# Designing a minibinder for a CheW-like domain

An arginine stands out at this binding site: it sits on a strand of the target and offers a positive charge beside a patch of mostly nonpolar side chains. The target is a CheW-like domain-containing protein from Pseudomonadota, possibly just one domain of it, and the binder is an 89-residue miniprotein. All structures and outcomes here come from computation, and none has been measured in an experiment.

Target sequence: MANDIRAVLIPIETDRKLLLPNAMVAEVMAMRSVDDSDVDEDWILGTVLWRGWDIPLIDYGLLTGYQNDEPTALASTDNIAVLKCINHPEDLPYFAVLSRGIPKLQLVSRGDIQLHEEKDVNHHAIASLVSIEDEMADIPNMNYLETQLISLIGEPA

Starting binder: MSERERLTFAELFERVYEKIPDLMRRGVKATFNFDSYAELQLPDGREVILTLEGDRAFVFERDGDEEREREVTPEEFARLLEEIERAAR

The two are predicted to dock like this:
């Protein structure tokens, strides 16, 4: 009996991806206008309009330190992956992650995932580092991301 | 090929999602989930929305002032995918 999962790989940098169950990905859409936020964090890019609501858009690569001090400019080839919050949905039902390319659906067996050692995880937003075939991927810490966004967006300071 | 004509809708939607990167490079704008929905805005101005509901699929098409919405067979779906690929740049 196969225990395969439908997973989405979201490109965040060259040779680095986010790995999420497909059930957590609500929609993928092309880059669109980003409204500035009052939040003084460089990894919070602002908000995007999605299905009539303004939701926060984040740069996971910048948050987790894969980039230099300067954010990479948004490009027309970038995409937006809308994620379903599962830890604090009453406070923040959705947020979006910048995708530096087009997210890919992949059927993943648990035996295909190689977990890296915890000591290689260097940011609270990363729950695990894994390899799938030839690709490195982060399993994100969704509770951390949701909690940070709720704190930063829901408070005036 | 005859296997293409007998694909399930799940397999056909998987093909849609596999083709989206090339379609977008060729001027298609796409909004989609990986389960049941793809909205494609073609370079010629047409809009096509593909929806999967259980074992049934529906197609909405808008071409200027003309709109058409219908349930499709797998064969009709596959032919529509070929048409969409030809309409990309």
């Amino acid at each position: 009996m196969a225990n395969d999962i439908r997973a989405v790989l979201i490109p965040i940098e060259t040779d680095r991806k986010l790995l999420l169950p497909n059930a957590m990905v609500a929609e993928v859409m092309a880059m669109r206008s980003v409204d500035d936020s009052d939040v003084d964090e460089d990894w919070i890019l602002g908000t995007v309009l999605w299905r009539g609501w303004d939701i926060p858009l984040i740069d996971y690569g910048l948050l987790t330190g894969y980039q230099n001090d300067e954010p990479t400019a948004l490009a027309s080839t970038d995409n937006i992956a809308v994620l379903k919050c599962i830890n604090h949905p009453e406070d923040l039902p959705y947020f979006a992650v910048l995708s530096r390319g087009i997210p890919k659906l992949q059927l993943v067996s648990r035996g295909d995932i190689q977990l890296h050692e915890e000591k290689d995880v260097n940011h609270h937003a990363i729950a695990s580092l894994v390899s799938i075939e030839d690709e490195m991927a982060d399993i994100p810490n969704m509770n951390y991301l949701e909690t940070q966004l709720i704190s930063l967006i829901g408070e005036p300071a | 090929m005859s296997e293409r004509e007998r694909l399930t809708f799940a397999e056909l939607f998987e093909r849609v999602y596999e083709k989206i990167p090339d379609l977008m490079r060729r001027g298609v704008k796409a909004t989609f989930n990986f389960d049941s929905y793809a909205e494609l805005q073609l370079p010629d101005g047409r809009e096509v929305i593909l929806t999967l509901e259980g074992d049934r699929a529906f197609v909405f098409e808008r071409d200027g002032d003309e709109e058409r919405e219908r349930e499709v067979t797998p064969e009709e779906f596959a032919r529509l995918l070929e048409e969409i690929e030809r309409a990309a740049r």

In the starting model, the binder's first helix rests P21 and M24 against I102, in a target loop. On the binder's first strand, T31 lies against target E27 and M29, while F32 packs on target V28 and pairs with it backbone to backbone.

In the loop that follows, binder F34 nestles against target V8, P103, K104 and L105, and its backbone hydrogen-bonds to the arginine, target R6. Binder D35 forms a salt bridge with R6 and a hydrogen bond to N22, in a target helix.

Each design makes one or two replacements in the current lead, the best binder so far, and is compared with it. Replacements always refer to the binder.

## Design 1: F34Q

Under the F34Q variant, interaction with the target is predicted to be strongly disfavoured. The model finds no reliable bound arrangement, so there are no new contacts to read. Glutamine swaps a flat, nonpolar ring for a flexible polar chain, probably a poor partner for target V8, P103 and L105. The starting binder remains the current lead.

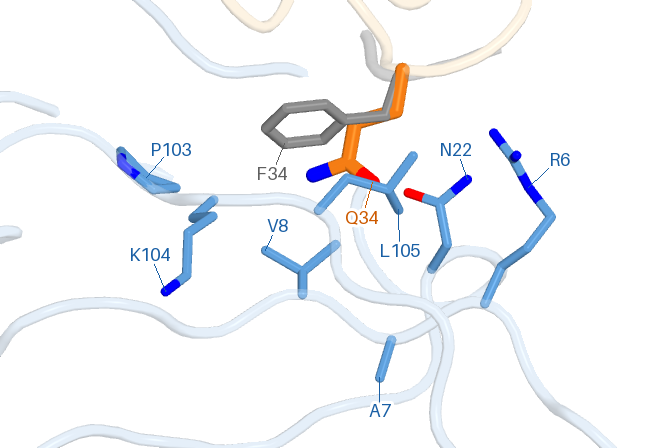
F34Q laid onto the earlier design's pose, with the old side chain in gray, the new one in orange and target residues, including R6, V8 and L105, in blue. Here and below, any dashes link polar atoms that lie close in one sampled model; the text counts only contacts that most of the models share.

## Design 2: F34Y and D35N

In a word, the prediction for F34Y with D35N is worse. Y34 keeps the backbone hydrogen bond to target R6 and the packing on V8, P103 and L105. It gains a hydrogen bond to the P103 backbone but loses K104. N35 hydrogen-bonds to target R6 and N22 but, being neutral, cannot make a salt bridge.

Either the added hydroxyl or the missing charge could be responsible, and neither replacement is kept. Notice that an extra hydrogen bond does not guarantee a better design.

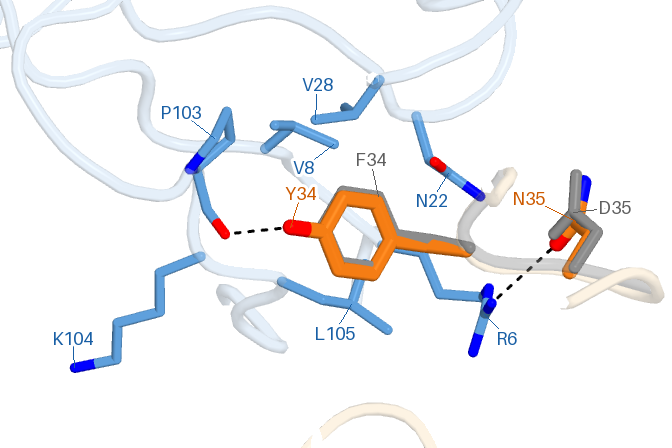
F34Y and D35N, shown with target residues including R6, N22 and P103.

## Design 3: M24L

With M24L in place, the binder is predicted to underperform the current lead. Leucine packs from the helix onto target I102 just as methionine does, so the contacts do not explain the decline. Its branched, less adaptable bulk may fit this spot less comfortably. M24 stays.

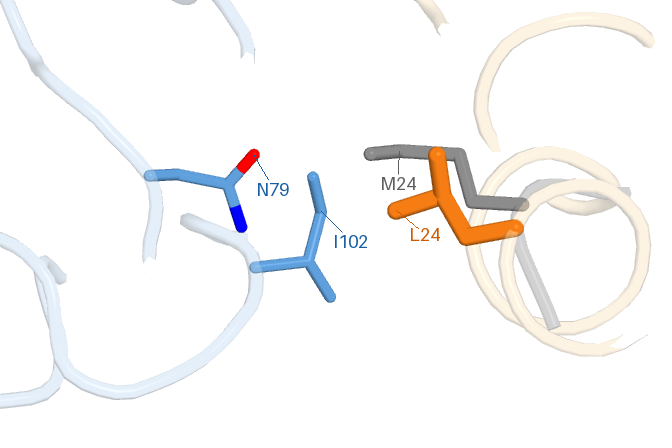
M24L, shown with target N79 and I102.

## Design 4: P21K and N33D

Set against the current lead, P21K with N33D is computed to be worse. K21 still packs on target I102, and D33, in the binder's loop, only grazes target A26, as asparagine does. Binder F34 even picks up target V28.

No lost contact accounts for the result. Both replacements put a charge near a nonpolar target residue, which may be costly, but their effects cannot be separated. Both are dropped.

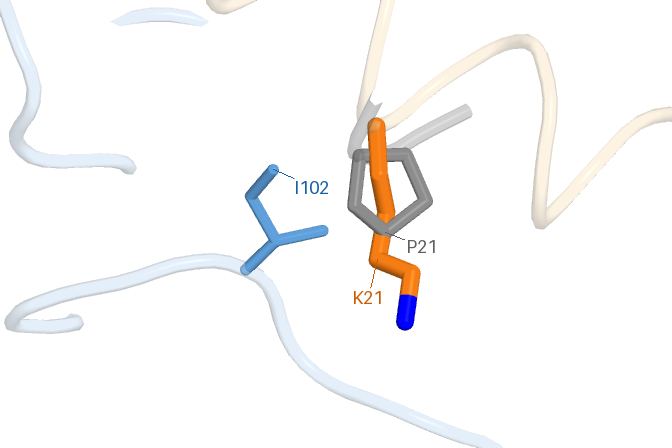
P21K, shown with target I102.

## Design 5: S36N and E75D

When S36N and E75D are introduced into the current lead, predicted binding improves. Position 36 follows D35 in the loop, and position 75 lies in the binder's second helix. Neither touches the target consistently, before or after.

The contacts therefore offer no explanation. An indirect effect on the loop's shape or the binder's fold is conceivable, but neither replacement can claim the credit alone. Both are carried forward in the new lead.

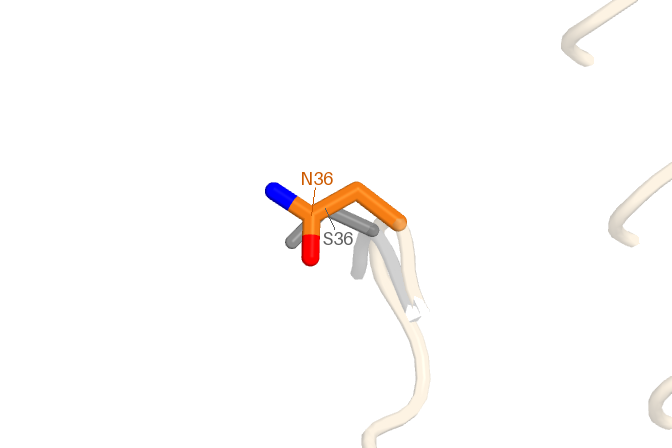
S36N, with no target residue near enough to be drawn.

## Design 6: F34T

The F34T variant is expected to interact far less favourably with the target. No dependable bound structure emerges. Threonine is short, polar and branched next to the backbone, and it probably cannot cover the surface from target V8 to L105. As with glutamine, losing the ring is the likely problem, and F34 is retained.

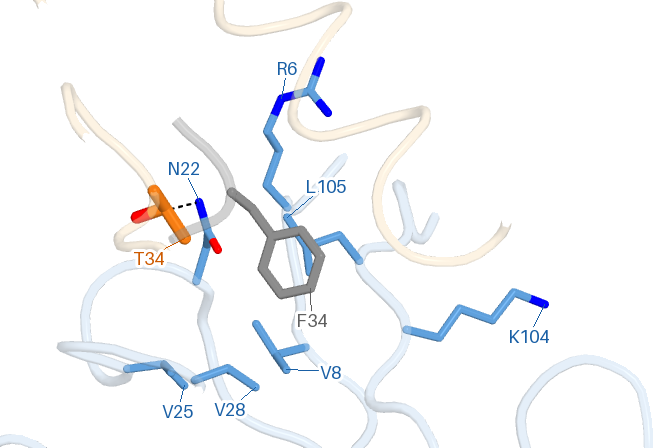
F34T, shown with target residues including V8, K104 and L105.

## Design 7: F32M

The one-word forecast for F32M is worse. M32 preserves both the strand pairing and the packing with target V28, but the neighbouring loop changes partners. The backbone of binder F34 gains a hydrogen bond to target N22, while D35 loses its links to R6 and N22.

One inference is that the rigid ring at position 32 helps seat the loop in a way that flexible methionine does not. The current lead keeps F32.

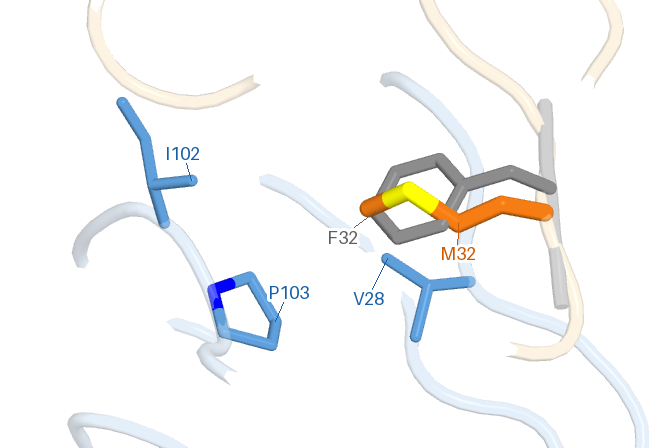
F32M, shown with target V28, I102 and P103.

## Design 8: N33E and D35V

Carrying N33E and D35V, the binder falls far short of the current lead in the prediction. It cannot be placed on the target with confidence. Valine has neither the charge to pair with target R6 nor a polar group for N22, while glutamate adds charge at a position that only brushes target A26. Position 35 is the likelier culprit, though the pair cannot prove it. Neither replacement is adopted.

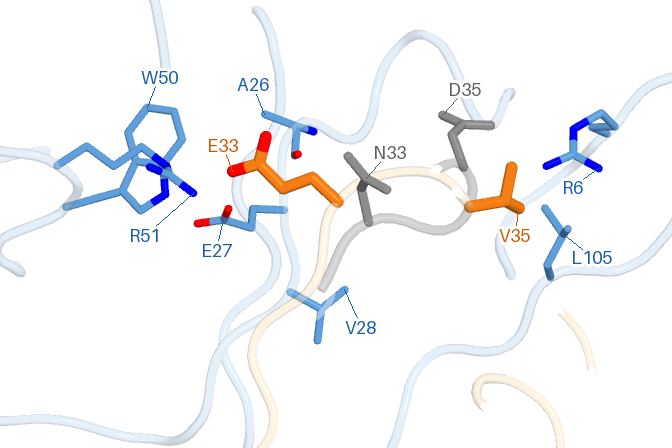
D35V and N33E laid onto the earlier design's pose, with target residues including R6, A26 and R51.

## Design 9: P21L and D35Q

Compared with the current lead, P21L with D35Q is modelled as far worse. L21 maintains the packing on target I102. Q35, however, gives up the salt bridge to target R6 and the hydrogen bond to N22, and merely skims N22 and A23.

Glutamine is neutral and longer than aspartate, so it may miss in both charge and reach. Leucine could also contribute, and both are discarded.

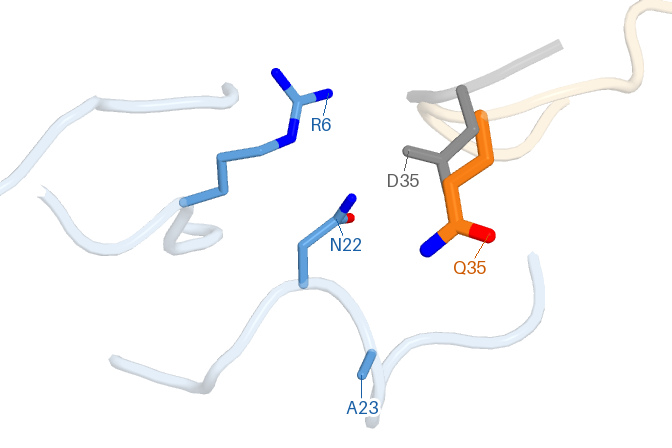
D35Q, shown with target R6, N22 and A23.

## Design 10: R4E and D35P

Once R4E and D35P enter the current lead, predicted binding declines sharply. The model settles on no trustworthy complex. Binder R4, in a loop near the start of the chain, has no lasting target contact to lose, whereas D35 engages target R6 and N22. That points towards the proline, although this design cannot exclude an effect of reversing the charge at position 4. The lead is unchanged.

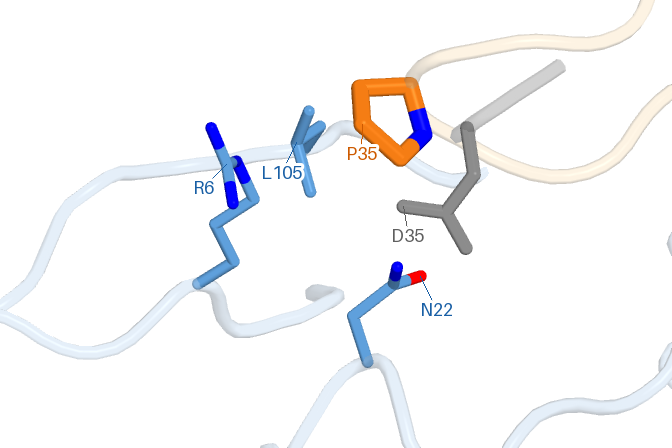
D35P in the design that also carries R4E, shown with target R6, N22 and L105.

## Design 11: F32V and F34W

Under F32V and F34W together, interaction is predicted to be heavily disfavoured. The bound position becomes too uncertain to interpret. Valine suits a strand but offers target V28 less surface than phenylalanine does. Tryptophan stays aromatic but may be too large for the space by target V8 and L105. Either could be responsible, and both phenylalanines stay.

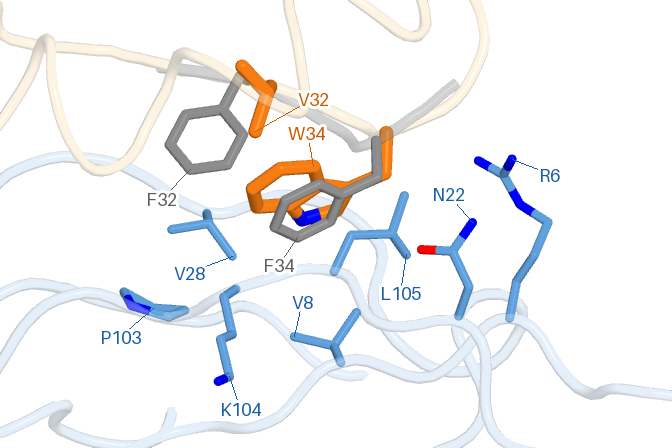
F34W and F32V, shown with target residues including V8, V28 and L105.

## Design 12: D35P

Summed up briefly, D35P alone is predicted to be much worse. Again there is no convincing bound structure, so the proline is sufficient for a large loss without R4E. It removes the carboxylate that meets target R6 and N22, and it also restricts the backbone right beside binder F34. The damage may therefore involve loop shape as well as charge. D35 is kept.

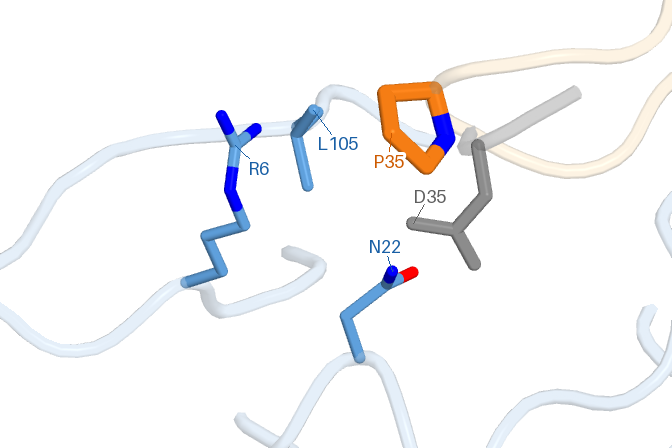
D35P alone, shown with target R6, N22 and L105.

## Design 13: P21Y

With P21Y in place, the binder is expected to roughly match the current lead. Y21 keeps target I102 and extends to K104, and binder F34 adds packing on target V25 and V28. Meanwhile, binder D35 loses its salt bridge with R6 and its hydrogen bond to N22.

The broader packing plausibly offsets the lost polar contacts, which suggests that the salt bridge is not indispensable. With no clear gain, the lead retains P21.

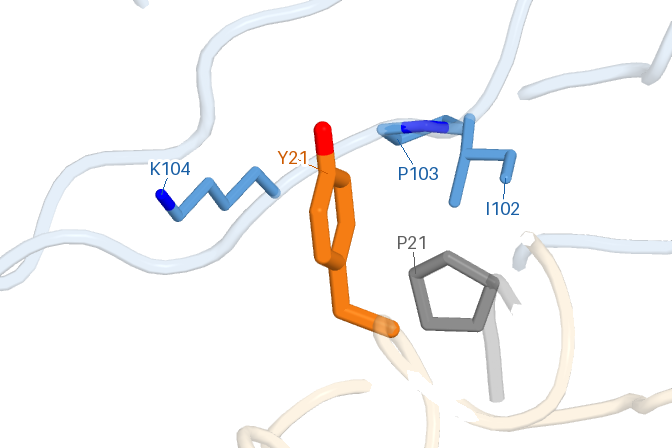
P21Y, shown with target I102, P103 and K104.

## Design 14: F32Y and F34L

Relative to the current lead, F32Y with F34L is computed to be far worse. No credible placement on the target is found. Tyrosine brings a hydroxyl to the position that packs on target V28. Leucine stays nonpolar but lacks the broad, flat face that F34 presents to target V8, P103, K104 and L105. The blame cannot be divided, and neither replacement goes forward.

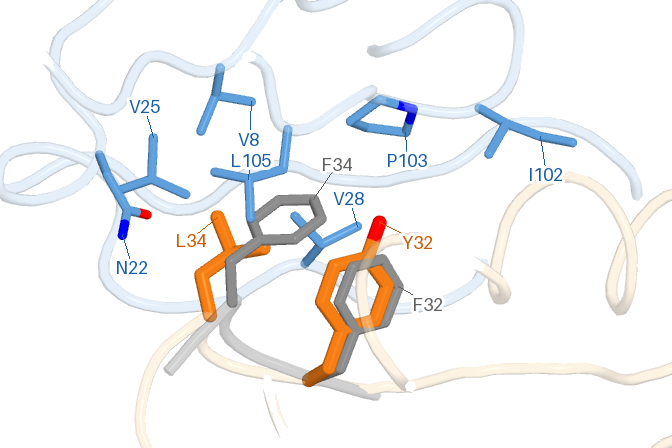
F34L and F32Y, shown with target residues including V8, V28 and L105.

## Design 15: P21L and F34L

When P21L and F34L are put into the current lead, modelled binding drops steeply. Once more, the complex is too uncertain to yield contacts. L21 can pack on target I102, as design 9 shows, so suspicion falls on the loss of the F34 ring. Neither leucine has been tried alone, however, so this remains an inference. Both are rejected.

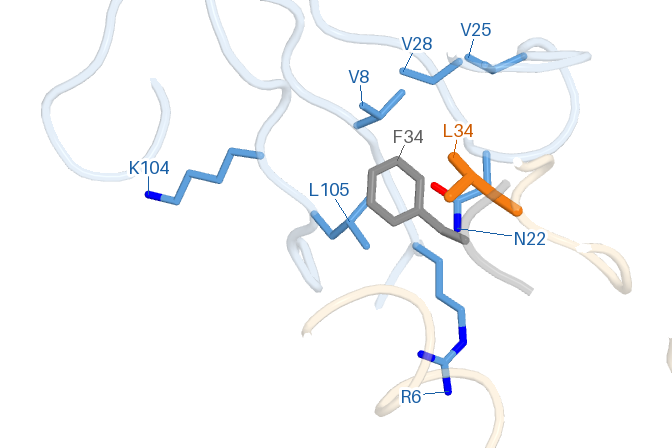
F34L, shown with target residues including V8, K104 and L105.

## Design 16: M24S

Under the M24S variant, interaction with the target is predicted to be favoured. Serine still touches target I102, and binder I20 and F32 now pack on it too. Binder K29 gains contact with target A30, while a salt bridge between binder E14 and target R6 is lost.

A small side chain may let the helix and strand close in around I102. That reading also fits the poorer prediction for bulky leucine at this position. M24S is carried forward in the new lead.

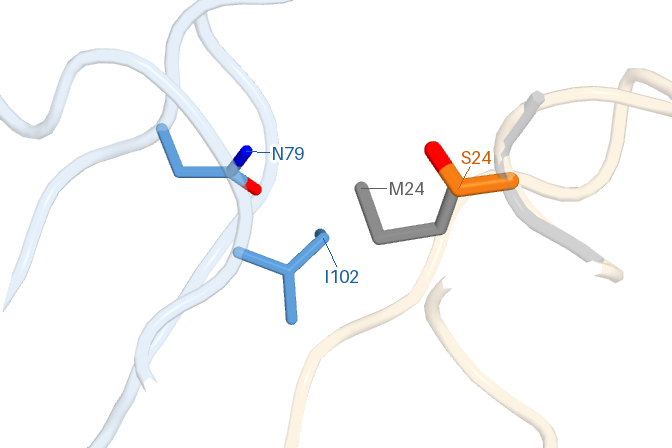
M24S, shown with target N79 and I102.

## Design 17: A30V and D35K

In short, A30V with D35K is predicted to be far worse. The model gives no secure binding arrangement. In the lead, binder A30 pairs backbone to backbone with target A30. Valine could in principle keep that bond, though its bulk may disturb the strand's fit. Lysine puts a positive charge where aspartate faces target R6, making repulsion a plausible but unproven cause. Neither replacement is kept.

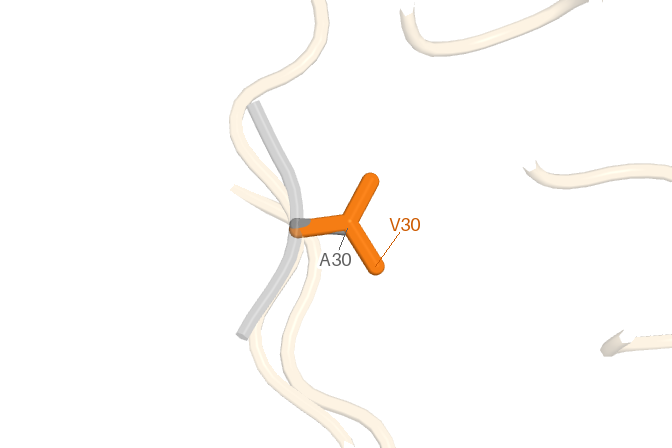
A30V, with no target residue near enough to be drawn.

## The resulting binder

The best binder overall is design 16, which carries M24S, S36N and E75D. It is predicted to bind far better than the starting binder, and its interface is modelled with confidence.

Final binder: MSERERLTFAELFERVYEKIPDLSRRGVKATFNFDNYAELQLPDGREVILTLEGDRAFVFERDGDEEREREVTPDEFARLLEEIERAAR

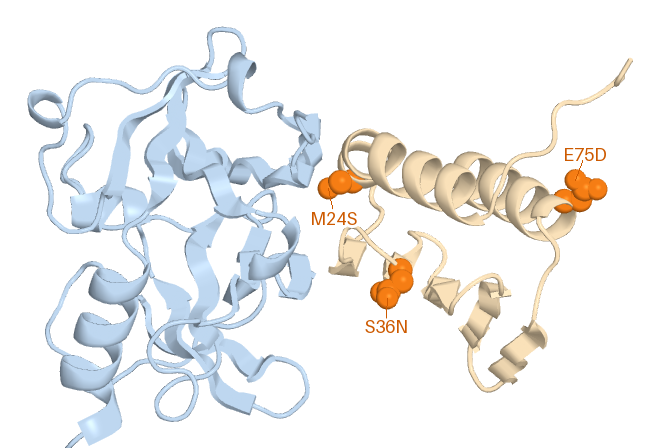
The whole final complex, with the target in pale blue, the binder in pale orange and the side chains that differ from the start as orange spheres.

## What this target wants

The predictions favour phenylalanine at binder position 34, against target V8, K104 and L105. Glutamine and threonine each cause a large predicted loss there, and designs containing leucine, tryptophan or tyrosine also fall behind, though always alongside another replacement.

At position 35 they favour aspartate, facing target R6 and N22. Proline is the clearest thing to avoid, and every paired design that removes the aspartate also fares worse, although extra packing seems able to make up for its lost contacts.

Along the binder's strand, the models favour keeping the backbone pairing of A30 and F32 with target A30 and V28, flanked by packing from K29 and T31. Position 32 does better with phenylalanine than with methionine.

Around target I102, the favoured arrangement is shared packing by binder I20, P21, S24 and F32. Position 21 tolerates tyrosine, while position 24 prefers small serine to methionine or leucine. Finally, the predictions favour N36 and D75 as a pair, for reasons the contacts do not reveal.